# Nanobody mutations at the interface with a BON domain protein

The target is a BON domain protein from Planctomycetia, possibly a single domain of it.

Target sequence: MLLEASPAATAVAKNEAARAAIDETLVARIERIVRCRTGGRIRDLRVDVSEKRVVISGQTTTYYAKQLVTHAALDEIRDRALTNAIEVQ

Starting nanobody, numbered sequentially along the chain: QVQLQESGGGSVQAGGSLTLSCAASGYTFSDYDYGWFRQAPGKENEGVAAILANDSFATYADSVKGRFTISRDNAKDTVYLRMNSLKPEDTAIYYCASVEHGRSLESGEVYWGQGTQVTVSS

Predicted structure:
């Protein structure tokens, strides 16, 4: 908060906010597609985007539904690796 | 050299409408995600809306949902922000920003425009 208005510190904070807002949009897109393709069968669905990776977690009851998550997410991710961390219970 | 240029700002009465444009050059427009951001005097920069490359998927800040619409025209290399039902609290300098789609936060550059002033009077 007391960060003074140095141009370098201000530019870094601005850039981080912009990247975060755009990444939040990617997260929302992936969540929507996964919910649509799996028919809402993933409980506690969570999508996390980091440097070069997208991690999708949650729980479901079949390996078929977990596979649908992979297919749905890969159609939407071009430049990041996917980790499918869905638990089949 | 990558350049973003905002236009369409101005003064308007509360309840009015404005459409902002962000013209992009110096890179392949369709490879980039875009956002609109604003900064009011004495306040921090806040996100307003964002739109992803290669589709129309967009998100909005809660304070503008239902009033603002972001869109892109890949044929004109331009991103738009249509602002309806403007309120005095929407008064700010509005900036567009872009990031190459799929680049991580640590490796992707963020490009910013110079900003355009929007003033909404009661």
């Amino acid at each position: 908060m007391l960060l003074e208005a140095s141009p370098a510190a201000t530019a870094v904070a601005k850039n981080e906010a912009a990247r975060a807002a755009i990444d939040e949009t990617l997260v929302a897109r992936i969540e929507r597609i996964v919910r649509c393709r799996t028919g809402g069968r993933i409980r506690d669905l969570r999508v996390d985007v980091s440097e070069k990776r997208v991690v999708i977690s949650g729980q479901t009851t079949t390996y078929y539904a977990k596979q649908l998550v992979t297919h749905a997410a890969l159609d939407e991710i071009r430049d990041r690796a996917l980790t499918n961390a869905i638990e089949v219970q | 050299q990558v350049q973003l240029q905002e236009s369409g700002g101005g003064s308007v009465q509360a309840g009015g409408s404005l459409t902002l444009s962000c013209a992009a050059s110096g890179y392949t427009f369709s490879d980039y995600d875009y956002g609109w951001f604003r900064q009011a005097p004495g306040k921090e920069n806040e996100g307003v809306a964002a739109i992803l490359a290669n589709d129309s998927f967009a998100t909005y800040a809660d304070s503008v949902k239902g009033r603002f619409t972001i869109s892109r025209d890949n044929a004109k290399d331009t991103v738009y922000l249509r602002m309806n039902s403007l309120k005095p609290e929407d008064t700010a300098i509005y900036y567009c920003a872009s990031v190459e789609h799929g680049r991580s936060l640590e490796s992707g550059e963020v490009y910013w425009g110079q900003g355009t002033q929007v003033t909404v009077s009661s």

All structures and outcomes below are computed predictions, and none has been checked by experiment.

## CDR3 and position 57 of CDR2

The first mutant, R103G, removes a CDR3 arginine that only grazes target R80. It scores level with the starting design, which remains the incumbent, the best design so far. The glycine keeps the same faint contact, suggesting that the long, charged side chain contributes little.

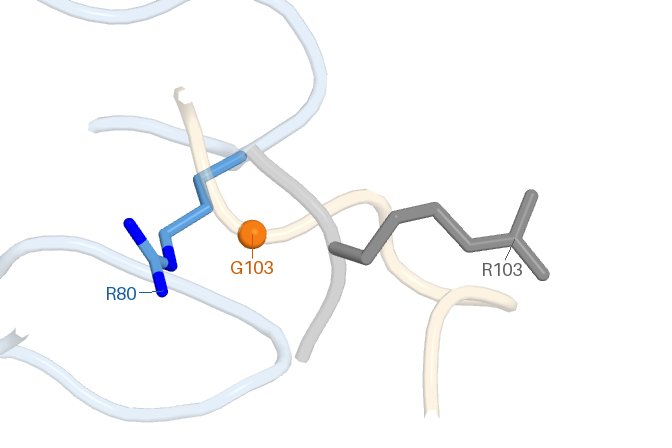
R103G is shown near target R80, with the old side chain in gray, the new one in orange and target residues in blue, as in all the close-ups. Here and below, any dashes link polar atoms that lie close in one sampled model; the text follows the consensus of the predictions, so the two can differ.

V99L lengthens a CDR3 valine that rests against target I22. Predicted binding is essentially unchanged, and the mutation is set aside. The leucine finds no lasting contact and binder L52 loses target L26, but binder S107 gains a hydrogen bond to target D79, which may offset these losses.

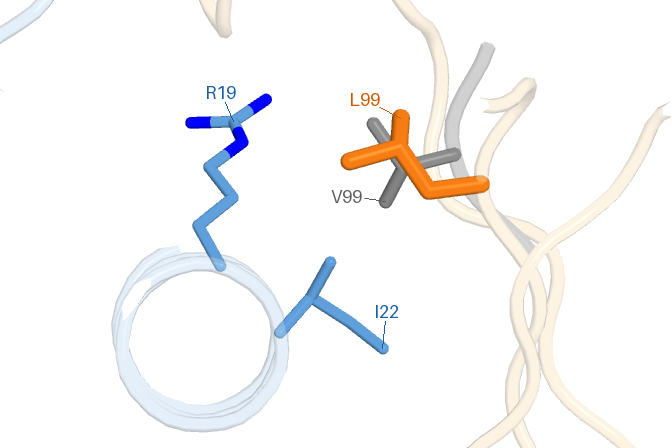
V99L is shown with target R19 and I22.

In CDR2, F57 lies across T25, A28 and R29 on a target helix. Replacing it with threonine, F57T, is predicted to diminish binding, so phenylalanine stays. The threonine still meets target T25 and R29 and adds a hydrogen bond to target R32, but it no longer reaches A28. A broad ring probably covers this surface better, and an exposed hydrogen bond, which must compete with water, seems poor compensation.

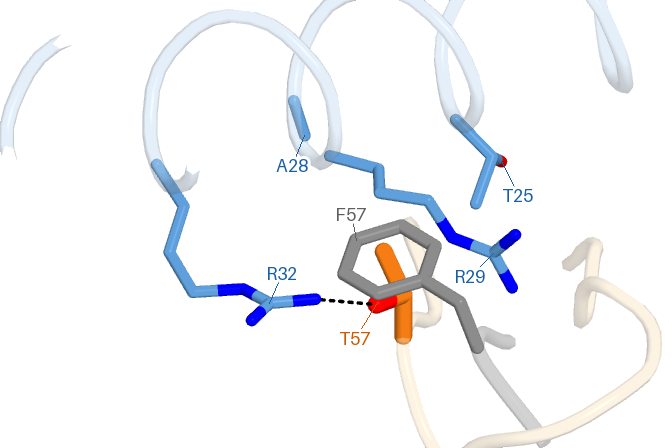
F57T is shown with target T25, A28, R29 and R32.

E106G deletes a CDR3 carboxylate that sits close to the like charge of target E51. The modelled interface neither improves nor deteriorates appreciably, and the incumbent stands. The glycine brushes target R19, while binder S104 gains a hydrogen bond to target D23 and binder L105 settles against target S50 and E51. The repulsion was apparently a small cost, or else the added flexibility of glycine cancels the relief.

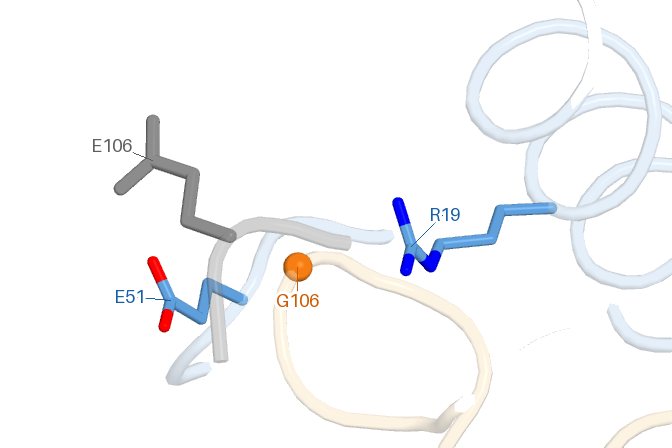
E106G is shown with target R19 and E51.

G108S adds a side chain where the CDR3 backbone hydrogen-bonds to target R19. This mutant scores about the same as the incumbent and is not kept. The backbone bond survives, as one might expect of an interaction that needs no side chain. Binder H101 and G102 form backbone hydrogen bonds with target R78, and binder S107 bonds to target D79, while binder L52 loses target L26. CDR3 seems able to rearrange its polar contacts with little net effect.

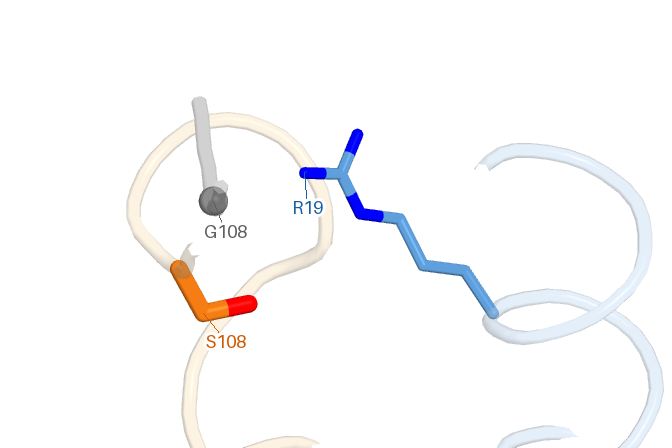
G108S is shown with target R19.

## CDR2 and CDR1 along the target helix

Binder L52, in CDR2, nestles against target T25, L26 and R29, and L52A trims it to a methyl group. The mutation is predicted to destabilize the complex severely and is discarded. No reliable binding arrangement emerges, so there are no new contacts to inspect. Alanine is probably too short to reach the nonpolar surface that these target residues present.

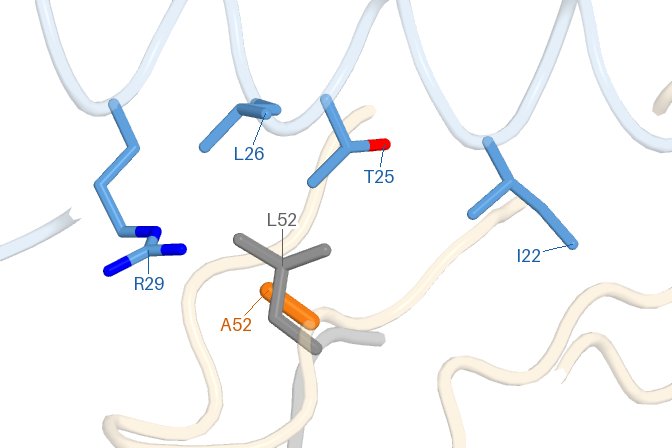
L52A is shown with target I22, T25, L26 and R29.

L52P puts a proline in place of the same leucine, over target T25, L26 and R29. It scores far below the incumbent, and leucine is retained. Again the model cannot place the nanobody with confidence. Proline is nonpolar but lacks leucine's reach, and its ring may also distort the backbone at the base of CDR2.

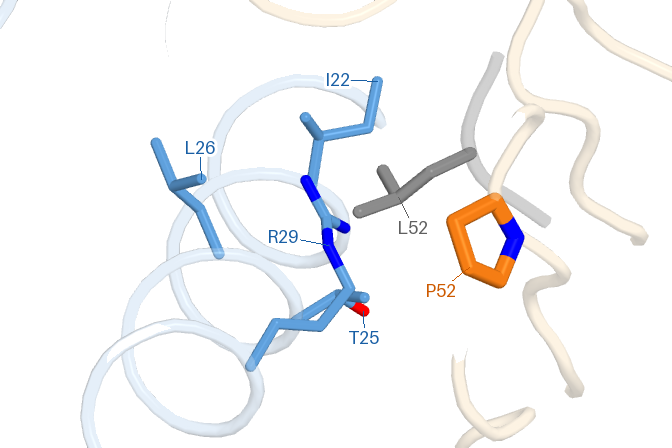
L52P is shown with target I22, T25, L26 and R29.

Y34G removes a CDR1 tyrosine that makes only glancing contact with target I22. The modelled interface improves, and this mutant becomes the incumbent. The glycine is just as marginal a contact, but binder V99 now reaches target A18. The benefit therefore looks indirect, perhaps because neighbouring binder residues settle differently without the tyrosine ring.

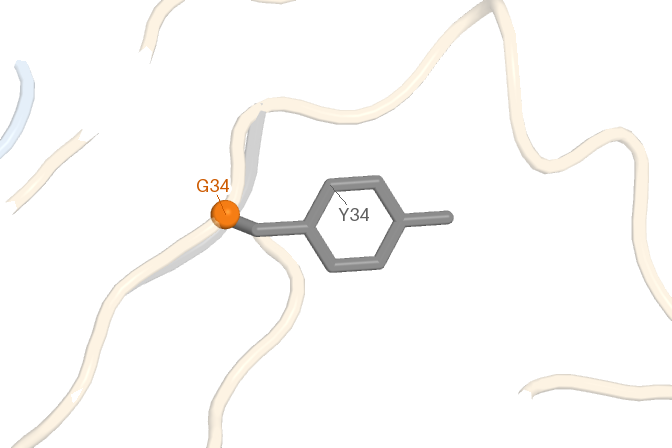
Y34G is shown with no target residue close enough to be drawn.

On this new background, L52Y offers an aromatic ring in place of the leucine that contacts target T25, L26 and R29. Predicted binding is greatly diminished, and the Y34G incumbent is kept. As with alanine and proline, no trustworthy complex is obtained. Since both smaller and larger replacements fare badly, the site probably selects for leucine's size and shape.

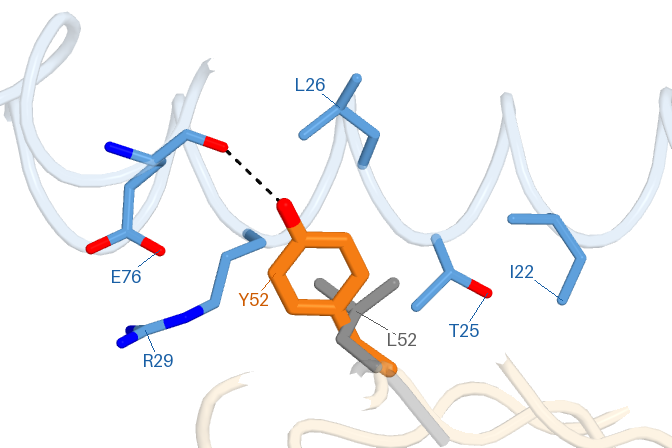
L52Y is shown with target I22, T25, L26, R29 and E76.

Binder D33, in CDR1, leans on target I22, and D33E extends it by a methylene group while keeping its charge. The mutant scores on a par with the incumbent and is not adopted. Glutamate contacts I22 as aspartate does, although a hydrogen bond between binder N54 and target E76 disappears. Either acid leaves a charge beside a hydrophobic side chain, which may be why the exchange matters so little.

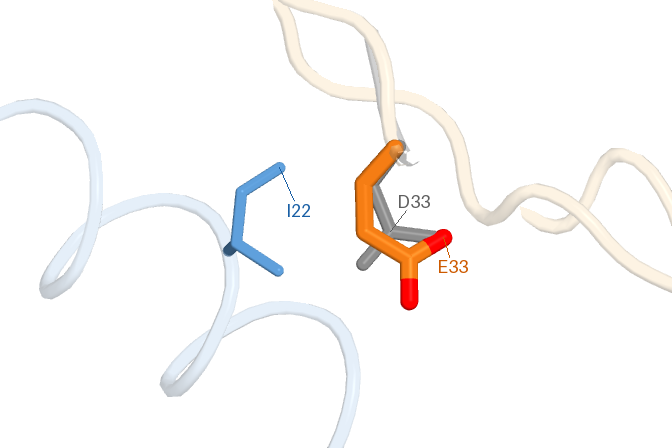
D33E is shown with target I22.

D33G instead removes the aspartate side chain from its place against target I22. This is predicted to stabilize the complex, making D33G/Y34G the incumbent. The glycine hardly contacts I22. Binder F37 shifts from target A21 to A17, and binder A50 takes up A21. The hydrogen bond from binder N54 to target E76 is lost, as is a salt bridge from binder R103 to target D79. A plausible reading is that clearing an acid from beside I22 lets the helix seat more comfortably, and that this outweighs the lost polar contacts.

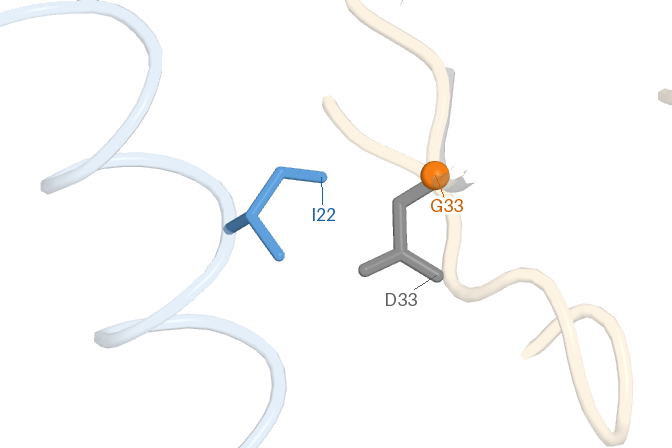
D33G is shown with target I22.

## CDR3 and position 54 of CDR2

V110N introduces a polar amide in place of a CDR3 valine that lies against target N15 and R19. The modelled interface deteriorates sharply, so valine stays. The asparagine still contacts N15 and hydrogen-bonds to its backbone, and binder D31 gains a salt bridge to target R78, but the contact with R19 is gone. Although its target neighbours are polar, position 110 probably needs to cover their hydrocarbon portions, a task better suited to valine.

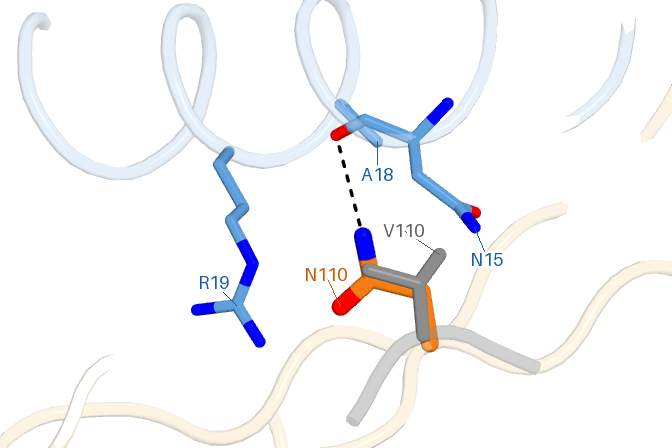
V110N is shown with target N15, A18 and R19.

In the incumbent, binder N54 of CDR2 only skims target E76 and R78. Changing it to threonine, N54T, leaves predicted binding much as it was, and the mutation is not carried forward. The threonine makes firmer contact with R78, but packing against a flexible loop arginine is probably worth little.

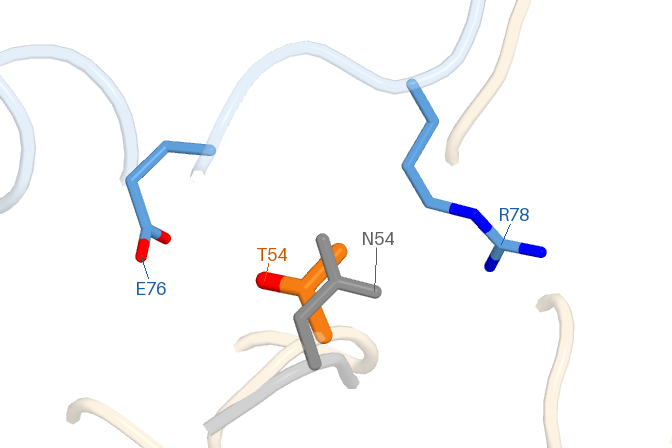
N54T is shown with target E76 and R78.

E106T revisits the CDR3 glutamate, which has no persistent target contact in the present incumbent. The mutant scores neither clearly above nor below it and is set aside. Threonine lightly touches target R19 and E51, and binder D31 forms a salt bridge with target R78. Together with the glycine result, this suggests that position 106 is fairly indifferent to its side chain.

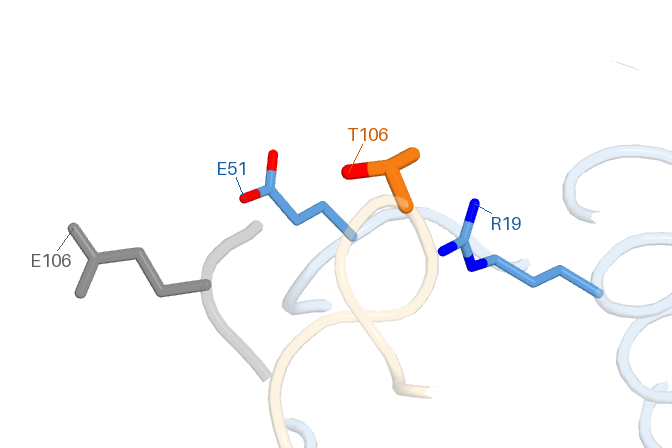
E106T is shown with target R19 and E51, the old binder being superimposed on the new pose.

H101V replaces a CDR3 histidine that abuts target I22 with a smaller, nonpolar residue. The predicted stability of the complex hardly moves, and histidine is retained. Valine makes only slight contact with target I22, R78 and D79, while binder N54 comes to rest on R78. The gain and loss may balance, or neither contact may count for much.

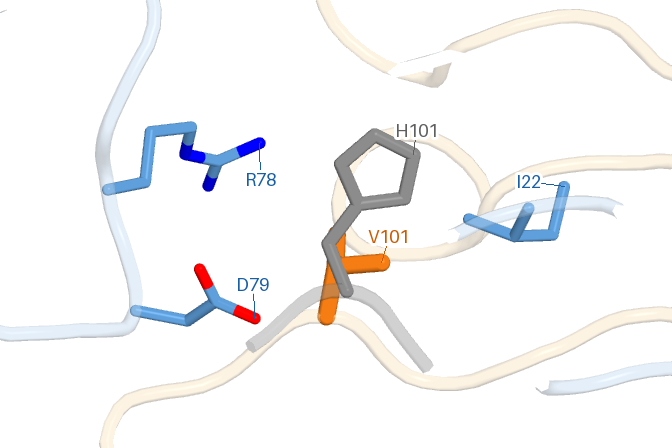
H101V is shown with target I22, R78 and D79.

## CDR1 beside target I22

G34R places a long, positively charged side chain at a binder position where glycine just grazes target I22. It is predicted to boost binding, and the mutant, D33G/Y34R relative to the start, becomes the incumbent. The arginine itself scarcely meets I22. However, binder Y32 now lies against target I22 and L26 and hydrogen-bonds to target D23, while binder A50 loses target A21. Tyrosine to glycine and glycine to arginine both help, so size alone cannot explain this position. Arginine may support a CDR1 conformation that presents Y32 to the helix, though the contacts do not show how.

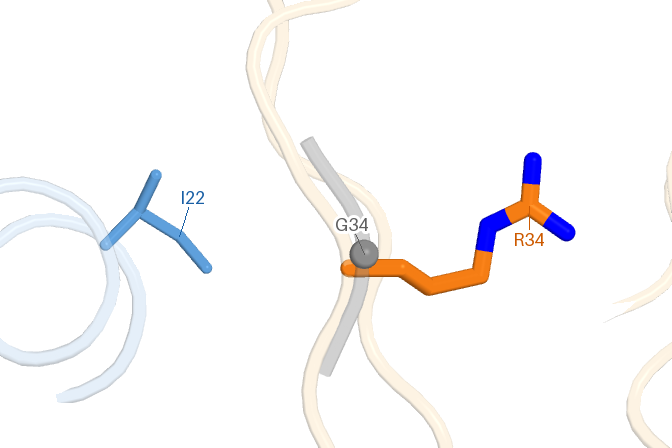
G34R is shown with target I22.

G33W sets a tryptophan at the neighbouring binder position, where glycine is likewise only in faint contact with target I22. The mutant scores far below the incumbent and is rejected. Tryptophan spreads over target A21, I22 and T25 and hydrogen-bonds to T25, and binder V110 gains target A18. Yet binder Y32 loses its bond to target D23, and both Y32 and binder L52 lose target L26. The bulky ring probably wedges these neighbours away from the helix, costing more than its own contacts supply.

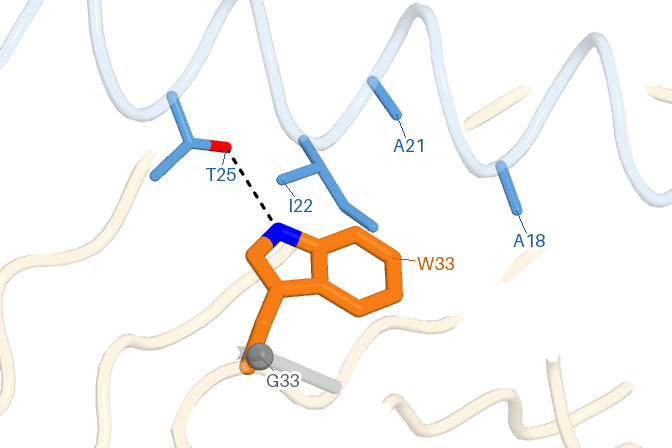
G33W is shown with target A18, A21, I22 and T25.

## The complex as a whole

The best design overall is D33G/Y34R, which scores far above the starting nanobody and has a confidently predicted interface.

Final sequence: QVQLQESGGGSVQAGGSLTLSCAASGYTFSDYGRGWFRQAPGKENEGVAAILANDSFATYADSVKGRFTISRDNAKDTVYLRMNSLKPEDTAIYYCASVEHGRSLESGEVYWGQGTQVTVSS

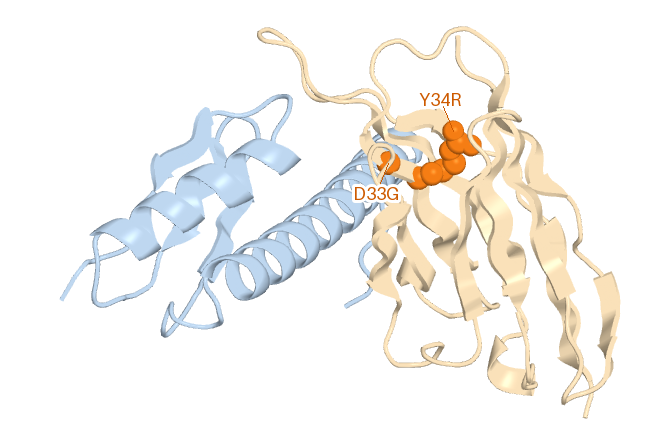
The whole final complex is shown with the target in pale blue, the binder in pale orange and the side chains that differ from the start as orange spheres.

## What the target wants from a binder

The predictions favor close, largely nonpolar packing along the target's helical surface from K14 to R29. The strongest evidence is for leucine at binder position 52, against target T25, L26 and R29, and valine at 110, against target N15 and R19. Phenylalanine is preferred at 57, over target T25, A28 and R29. In CDR1, glycine at 33 and arginine at 34 are favored, apparently because they let binder Y32 engage target I22, D23 and L26.

Other modelled contacts are worth preserving, although no mutation tests them directly. Binder F37 covers target A18 and A21, and binder W112 meets target K14, N15 and A18. Binder D55 forms a salt bridge with target R29, and binder T59 hydrogen-bonds to target T25. Binder positions 54, 99, 101, 103, 106 and 108 tolerate the substitutions tried, with no clear gain.

The predictions argue against shrinking or enlarging binder L52, putting a bulky ring or an acid at position 33, and trading the packing of F57 or V110 for a hydrogen bond. On this target, a new contact appears useful only if it leaves the fit along the helix intact.